# A nanobody against ferredoxin, substitution by substitution

Let's begin with the surface the binder covered. On this ferredoxin, a member of a family of small electron carriers, it was a patch where loops rich in cysteine and glycine met short stretches of helix and strand.

Here is the target: MGKYKLEHDRPNCIGCGACAAVCPEFWEMVEDGKSDIKGAPTRSDHWQEAEFDEKDFEGNKEAADACPVNVIHITNKETGEKVI

And here is the starting nanobody: QVKLEESGGGLVQAGGSLRLSCAASGRTESINFEGWFRQTPGKERELVAAINLVYQRDHYADSVKGRFTISRDNAKSTVYLQMNSLKPEDTAVYYCAAFDELPLEFYWGPGTQVTVSS

Predicted structure:
């Protein structure tokens, strides 16, 4: 069980590619021109969700910070803190 | 490093048209995304239109679909925003943005004012 929740508001993704460029271990660009969290299931609201541990925090935080439309969110599951 | 410069903004009456240009200069070979954003005072910057240059996919905000068109002239490294059927609510500072995969950086232009009078 990962320490952090990673969410992607994929419907509002504009396809800039920044997240996949800075954090390719978790993010990839796909043929519709948007990004996916690798291997993450798609929720009924078309968001994607995954979990990750502390070792991957910096990479996913950089991906979220690079997003110009702020569609990547990180929550600390232990504290409930919305990191971004 | 990449430099972006917008042009084509100005004052226009409702129902009119403007064409914005964003010229990119410098090392532009690794730019894989370009787009237009806009911002009014006291509000967050919002997407207007974007193009993914790798997959050649356009994206538009719902508020501008059918009225605005993004396009690119690759030979000139210039992206355009054709804005038709302008409304007073389109009044904003319009910013060009580009993502450069090397060195993994967003570049933003200084912005150009578009004012639509009723």
């Amino acid at each position: 069980m990962g320490k952090y929740k990673l969410e992607h508001d994929r419907p509002n993704c504009i396809g800039c590619g920044a997240c996949a460029a800075v954090c390719p271990e978790f993010w990839e660009m796909v043929e519709d021109g948007k990004s996916d969290i690798k291997g993450a299931p798609t929720r009924s609201d078309h968001w994607q969700e995954a979990e990750f541990d502390e070792k991957d925090f910096e990479g996913n935080k950089e991906a979220a910070d690079a997003c110009p439309v702020n569609v990547i969110h990180i929550t600390n599951k232990e504290t409930g803190e919305k990191v971004i | 490093q990449v430099k972006l410069e917008e042009s084509g903004g100005g004052l226009v009456q409702a129902g009119g048209s403007l064409r914005l240009s964003c010229a990119a200069s410098g090392r532009t070979e690794s730019i894989n995304f370009e787009g237009w954003f806009r911002q009014t005072p006291g509000k967050e910057r919002e997407l207007v239109a974007a193009i993914n240059l790798v997959y050649q996919r356009d994206h538009y905000a719902d508020s501008v679909k059918g009225r605005f068109t993004i396009s690119r002239d690759n030979a000139k490294s210039t992206v355009y925003l054709q804005m038709n059927s302008l409304k007073p609510e389109d009044t904003a500072v319009y910013y060009c943005a580009a993502f450069d995969e090397l060195p993994l950086e967003f570049y933003w232009g200084p912005g150009t004012q578009v004012t639509v009078s009723s």

Residues were numbered sequentially along each chain, with no antibody numbering scheme. Every structure and every effect on binding came from computer prediction, and none was measured at the bench. A script chose the substitutions, each time working from the best design so far, which I'll call the parent.

## 1. Y55L

The Y55L variant was built from the starting design, and it was predicted to be the weaker binder. Leucine removed an aromatic ring and a hydroxyl from CDR2, the second of the nanobody's three binding loops. Neither design settled into a reliable position on the target, so there were no contacts to explain the difference. We kept the parent.

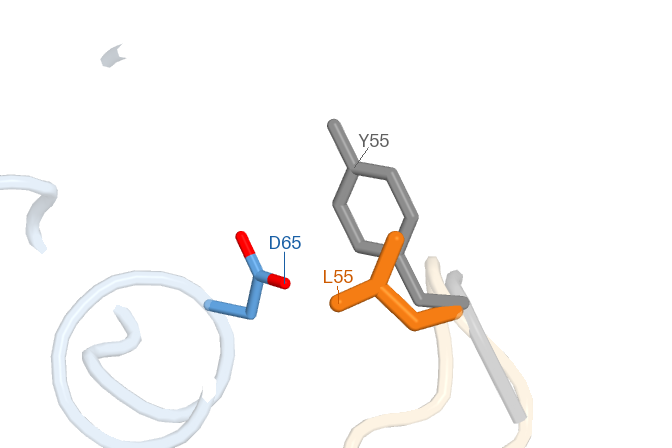
Y55L near target D65, with the old binder laid onto the new pose, the old side chain in gray, the new in orange and the target in blue. Throughout, dashed lines are the polar contacts of just the one model drawn; the text counts only contacts that most of the models share.

## 2. R57E

For R57E, also in CDR2, the prediction suggested no real change in affinity. The charge went from positive to negative, the side chain remained long, and the model still could not place the binder with confidence. The parent stayed.

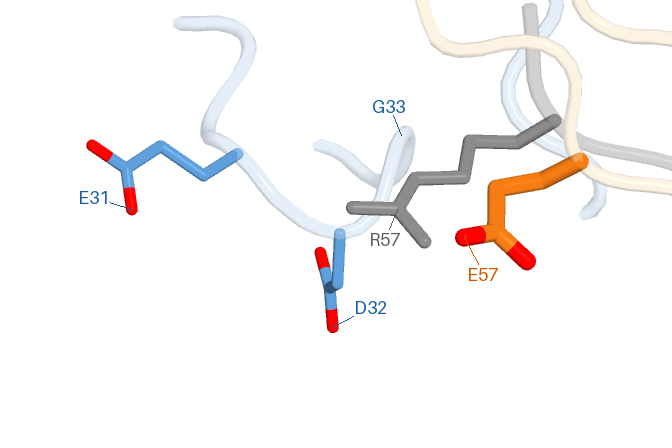
R57E with target E31, D32 and G33.

## 3. R57A

With R57A, the binder was predicted to bind the target far more readily. A credible complex now appeared, in which A57 just grazed target D32 and G33.

So light a touch could hardly account for the gain. Since glutamate had not helped, a reasonable inference was that long, charged side chains of either sign hindered CDR2 from settling here, while a methyl group fitted. This became the parent.

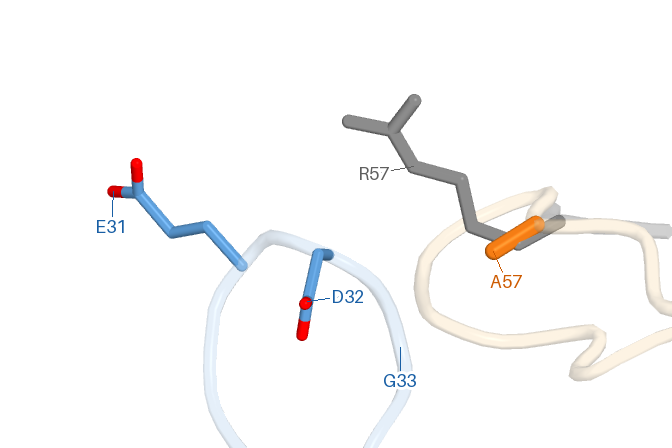
R57A with target E31, D32 and G33.

## 4. Y55R

The Y55R variant, made from that new parent, was a far weaker binder in the prediction. Now we could see what the tyrosine had been doing: it hydrogen-bonded to the backbone of target M29 and lay against M29, V30, E31 and G33.

With arginine, there was no longer a dependable pose. A positive charge might look attractive beside target E31, but a flexible chain apparently could not replace a flat ring with a hydroxyl at its tip. We kept Y55.

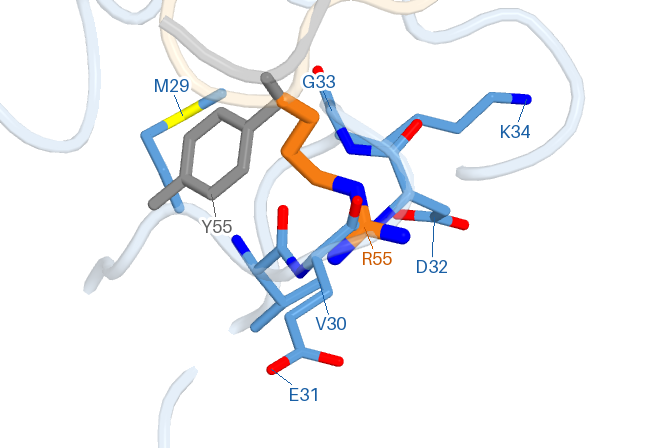
Y55R, laid onto the parent's pose, with target M29 through K34.

## 5. E105R

E105R registered as probably neutral for predicted affinity. Neither side chain at this CDR3 position made lasting contact with the target, which may be why even a charge reversal mattered so little. It was not carried forward.

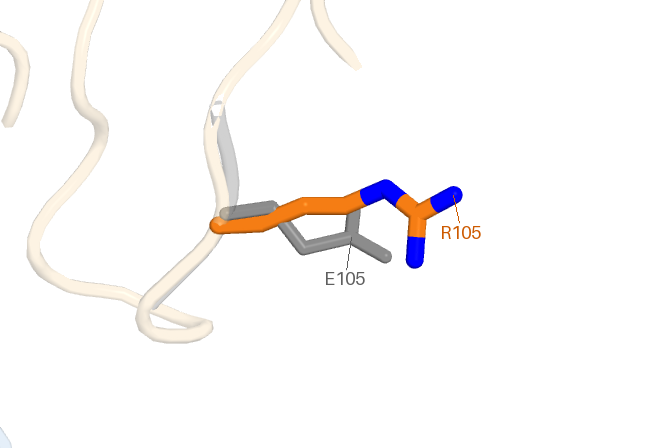
E105R, with no target residue close enough to draw.

## 6. E29D

Given E29D, the nanobody was expected to bind much as before. This shortened a CDR1 side chain by one carbon and preserved its charge, and neither version engaged the target consistently. The parent was unchanged.

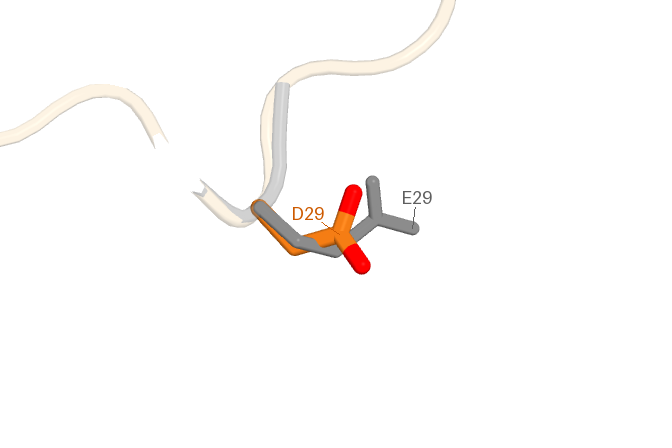
E29D, with no target residue within drawing range.

## 7. P103R

The P103R variant came out as the stronger predicted binder. Like the proline before it, the arginine had no sustained contact with the target. But its CDR3 neighbor, L104, gained packing against target V22.

Proline restricts the backbone, so removing it may have let the loop bring that leucine closer to the target's helix. Nothing showed that arginine in particular was needed. This was our next parent.

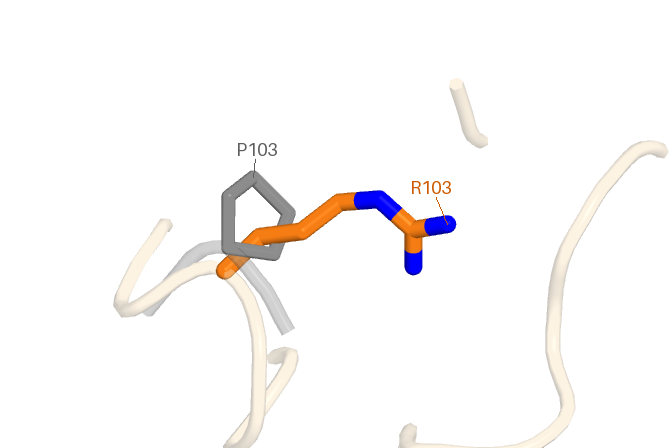
P103R, with no target residue near enough to show.

## 8. E101W and L104Y

Together, E101W and L104Y pointed to a large loss of predicted affinity. At binder position 101, tryptophan only brushed target A21, just as glutamate had. At 104, leucine had rested on target A21 and V22, whereas tyrosine retained only A21.

Two large rings in CDR3 thus brought no new contact, and perhaps they were hard to accommodate beside the helix. Because they arrived together, we could not assign the loss to either. Both were dropped.

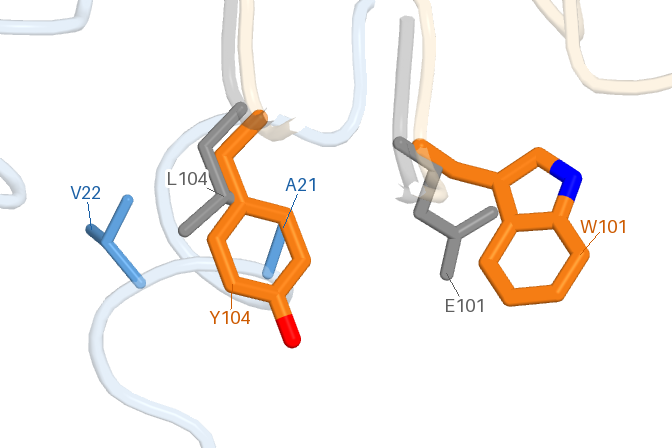
L104Y and E101W with target A21 and V22.

## 9. A50M

Carrying A50M, the binder was modelled as binding much less readily. The CDR2 alanine had lightly touched target I14, and with methionine the model lost confidence in the placement altogether.

Extending a greasy side chain toward an isoleucine can improve packing, but only if there is room. Here there probably was not, and A50 stayed.

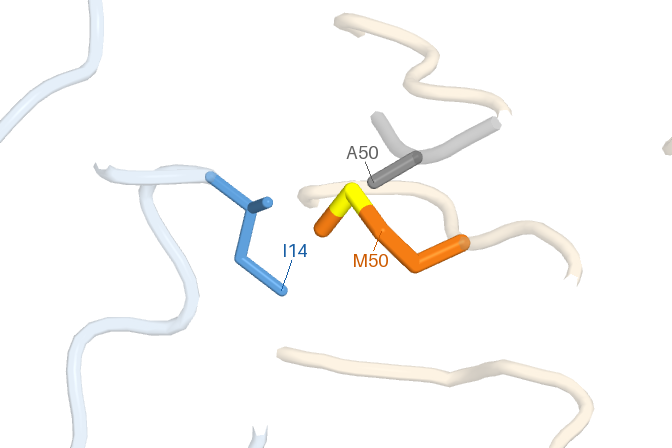
A50M with target I14.

## 10. N32T and D58T

The variant combining N32T in CDR1 with D58T in CDR2 was computed to bind more strongly than its parent. Neither position held a contact with the target, before or after, so the contacts offered no explanation.

Threonine's branched side chain might have altered the loops' shapes, or losing a negative charge might have helped near an acidic target. We could not separate the two substitutions, and both went into the new parent.

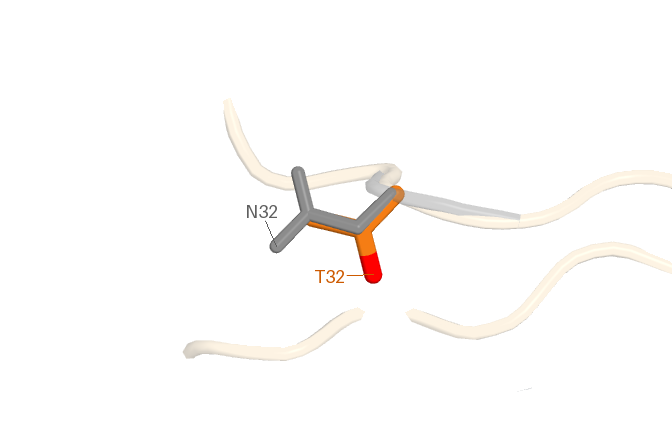
N32T, with no target residue close enough to draw.

## 11. L104K

For L104K, the prediction indicated a gain in affinity. Lysine preserved the leucine's packing on target A21 and V22 and added a hydrogen bond to the backbone of A21.

Remember that lysine is a hydrocarbon chain with a charged tip. It can lie along small nonpolar residues and still donate a hydrogen bond, which plausibly suited this stretch of helix. K104 was carried forward.

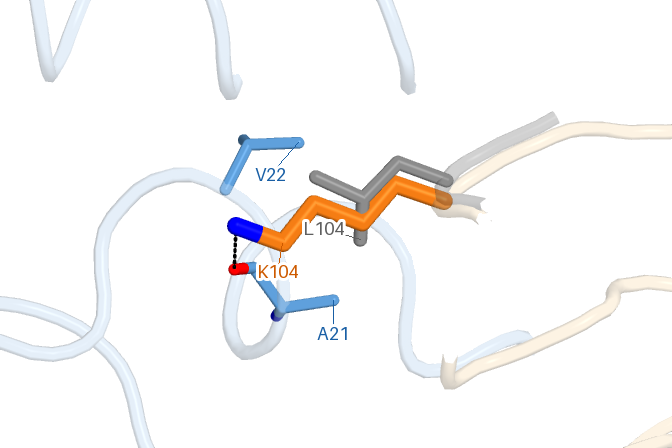
L104K with target A21 and V22.

## 12. F33T

With F33T in CDR1, the nanobody was expected to bind far less readily. Phenylalanine had covered target I14, G15 and C16. Threonine packed only on C16, although it made hydrogen bonds to the backbone of G15 and C16. Elsewhere, binder F37 picked up target V69, and binder A50 pressed more fully on I14.

Notice that those additions did not compensate. Glycine leaves a loop's backbone exposed, and a broad ring seemed a better cover for it than a small polar group. We kept F33.

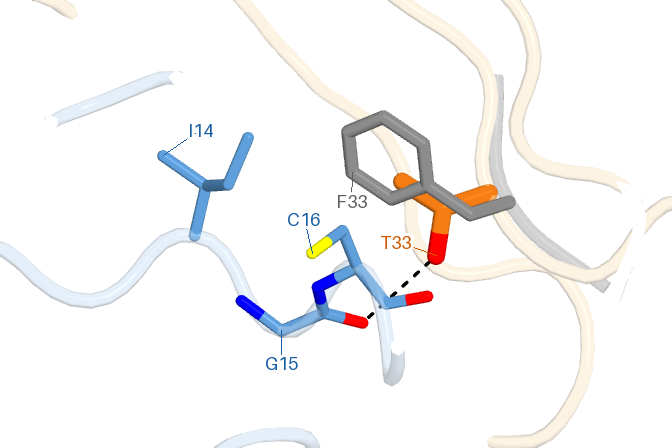
F33T with target I14, G15 and C16.

## 13. N52T and Y55S

Built from the same parent, the variant with N52T and Y55S was predicted to be much the weaker binder. Binder N52 had hydrogen-bonded to the backbone of target G15, while threonine merely packed there. Serine at 55 lost the bond to target M29 and the tyrosine's broad packing, leaving faint contact with E31 and G33.

Both replacements could form hydrogen bonds in principle, but presumably lacked the reach or geometry. Their separate costs remained unknown, and neither was retained.

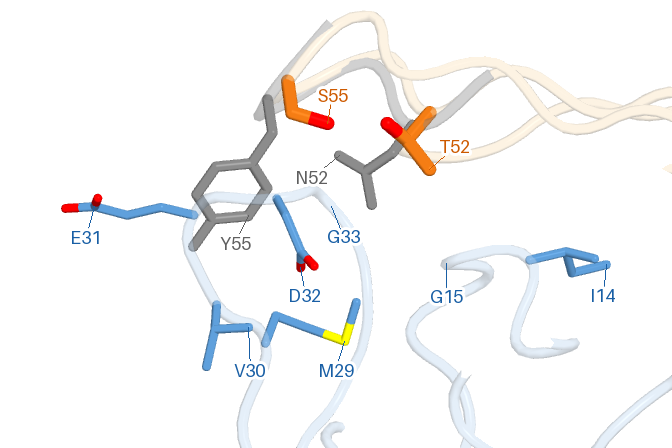
Y55S and N52T with target I14, G15 and M29 through G33.

## 14. F33V

F33V signalled a steep fall in computed affinity. Of the phenylalanine's partners, target I14, G15 and C16, valine held only C16. The wider interface also shifted. Binder T32 gained a hydrogen bond to the backbone of target C16, and binder F37 and L47 reached target V69. Meanwhile, binder Y55, F99 and F106 lost their packing on target M29, A21 and A18, respectively.

Valine resembles threonine in shape but is nonpolar, so the two results suggested that the missing ring mattered more than polarity. The parent stood.

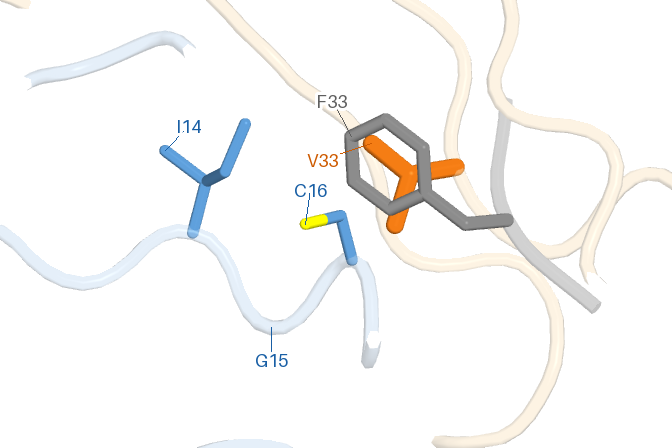
F33V with target I14, G15 and C16.

## 15. F99G

Once F99G was introduced, the model had the nanobody binding far less readily. This CDR3 ring had sat on target G17, A18 and A21, and without it no trustworthy pose remained.

Those small target residues offered a shallow surface that a large side chain could cover. Glycine removed the cover and may also have loosened the loop. F99 was kept.

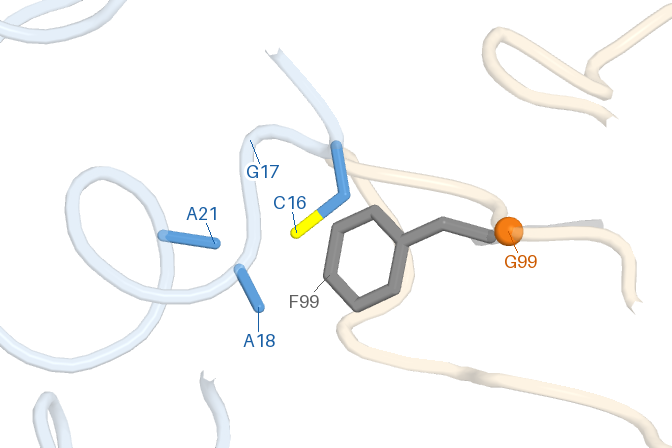
F99G with target C16, G17, A18 and A21.

## 16. K104I

The K104I variant was predicted to be neither stronger nor weaker than its parent. Isoleucine still packed on target A21, but gave up V22 and the hydrogen bond to the A21 backbone.

The contacts did not explain the tie. It cautioned us against treating that bond as essential, or blaming the earlier E101W and L104Y result on losing V22 alone. Lysine remained.

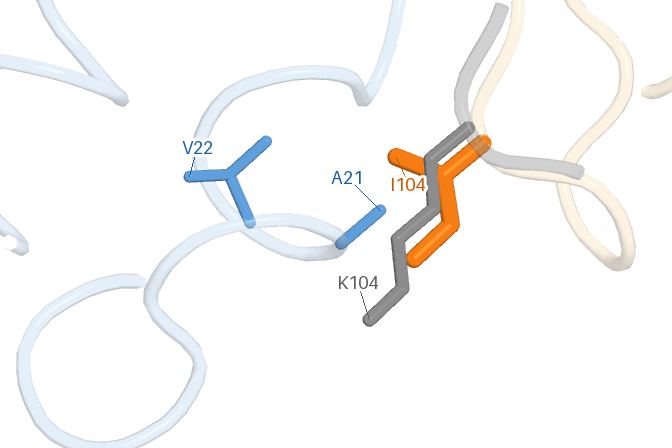
K104I with target A21 and V22.

## 17. Y55G

For Y55G, the prediction indicated a large drop in affinity. Glycine made no persistent contact where tyrosine had bonded to the backbone of target M29 and packed on M29, V30, E31 and G33. Over in CDR3, binder F106 also lost its packing on target A18, suggesting that the tyrosine helped seat the whole nanobody. We kept the parent.

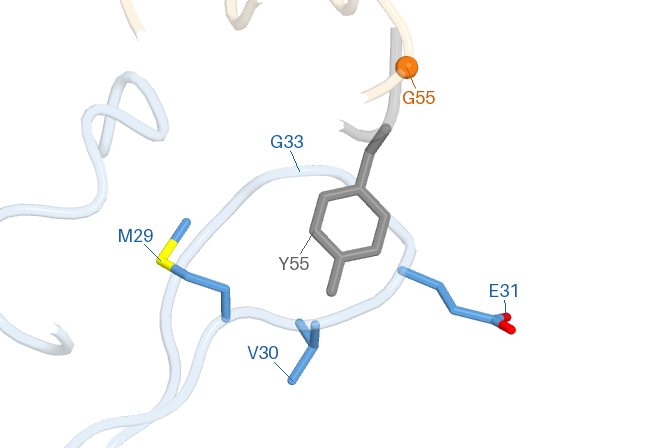
Y55G with target M29, V30, E31 and G33.

## What this target asked of a binder

The best design was the one from variant 11, carrying N32T, R57A, D58T, P103R and L104K. It had a confidently modelled interface and was predicted to bind far better than the start.

Here is its sequence: QVKLEESGGGLVQAGGSLRLSCAASGRTESITFEGWFRQTPGKERELVAAINLVYQATHYADSVKGRFTISRDNAKSTVYLQMNSLKPEDTAVYYCAAFDELRKEFYWGPGTQVTVSS

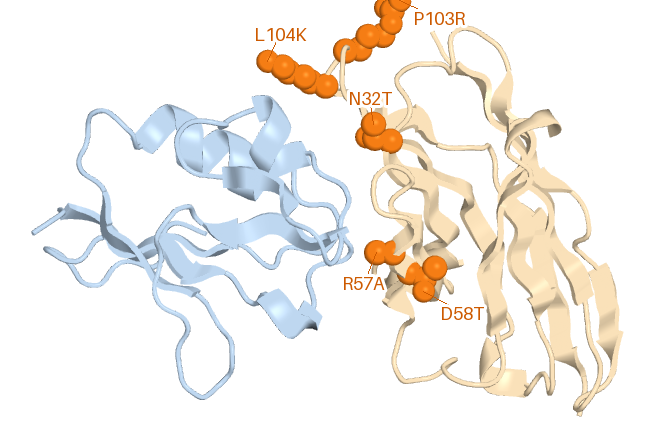
The final complex, with the target in pale blue, the binder in pale orange and side chains that differ from the start as orange spheres.

So what did the predictions favor? Above all, they favored aromatic rings at three binder positions: F33 over target I14 to C16, F99 over target G17, A18 and A21, and Y55 along target M29 to E31 and G33. Binder F106 on target C16, A18 and P68, F37 on P68, and L47 and H59 on I14 completed the packing, though none of those four was varied.

The binder's hydrogen bonds went to the target's backbone, from N52 to G15, Y55 to M29 and K104 to A21. N52 was only changed alongside Y55, and position 104 accepted isoleucine about as well as lysine. The predictions also preferred alanine at binder positions 50 and 57, arginine over proline at 103, and the threonines at 32 and 58 as a pair.

What they argued against was shrinking the three rings, even in exchange for new hydrogen bonds, putting a long side chain at 50 or 57, and adding large aromatics at 101 and 104 together.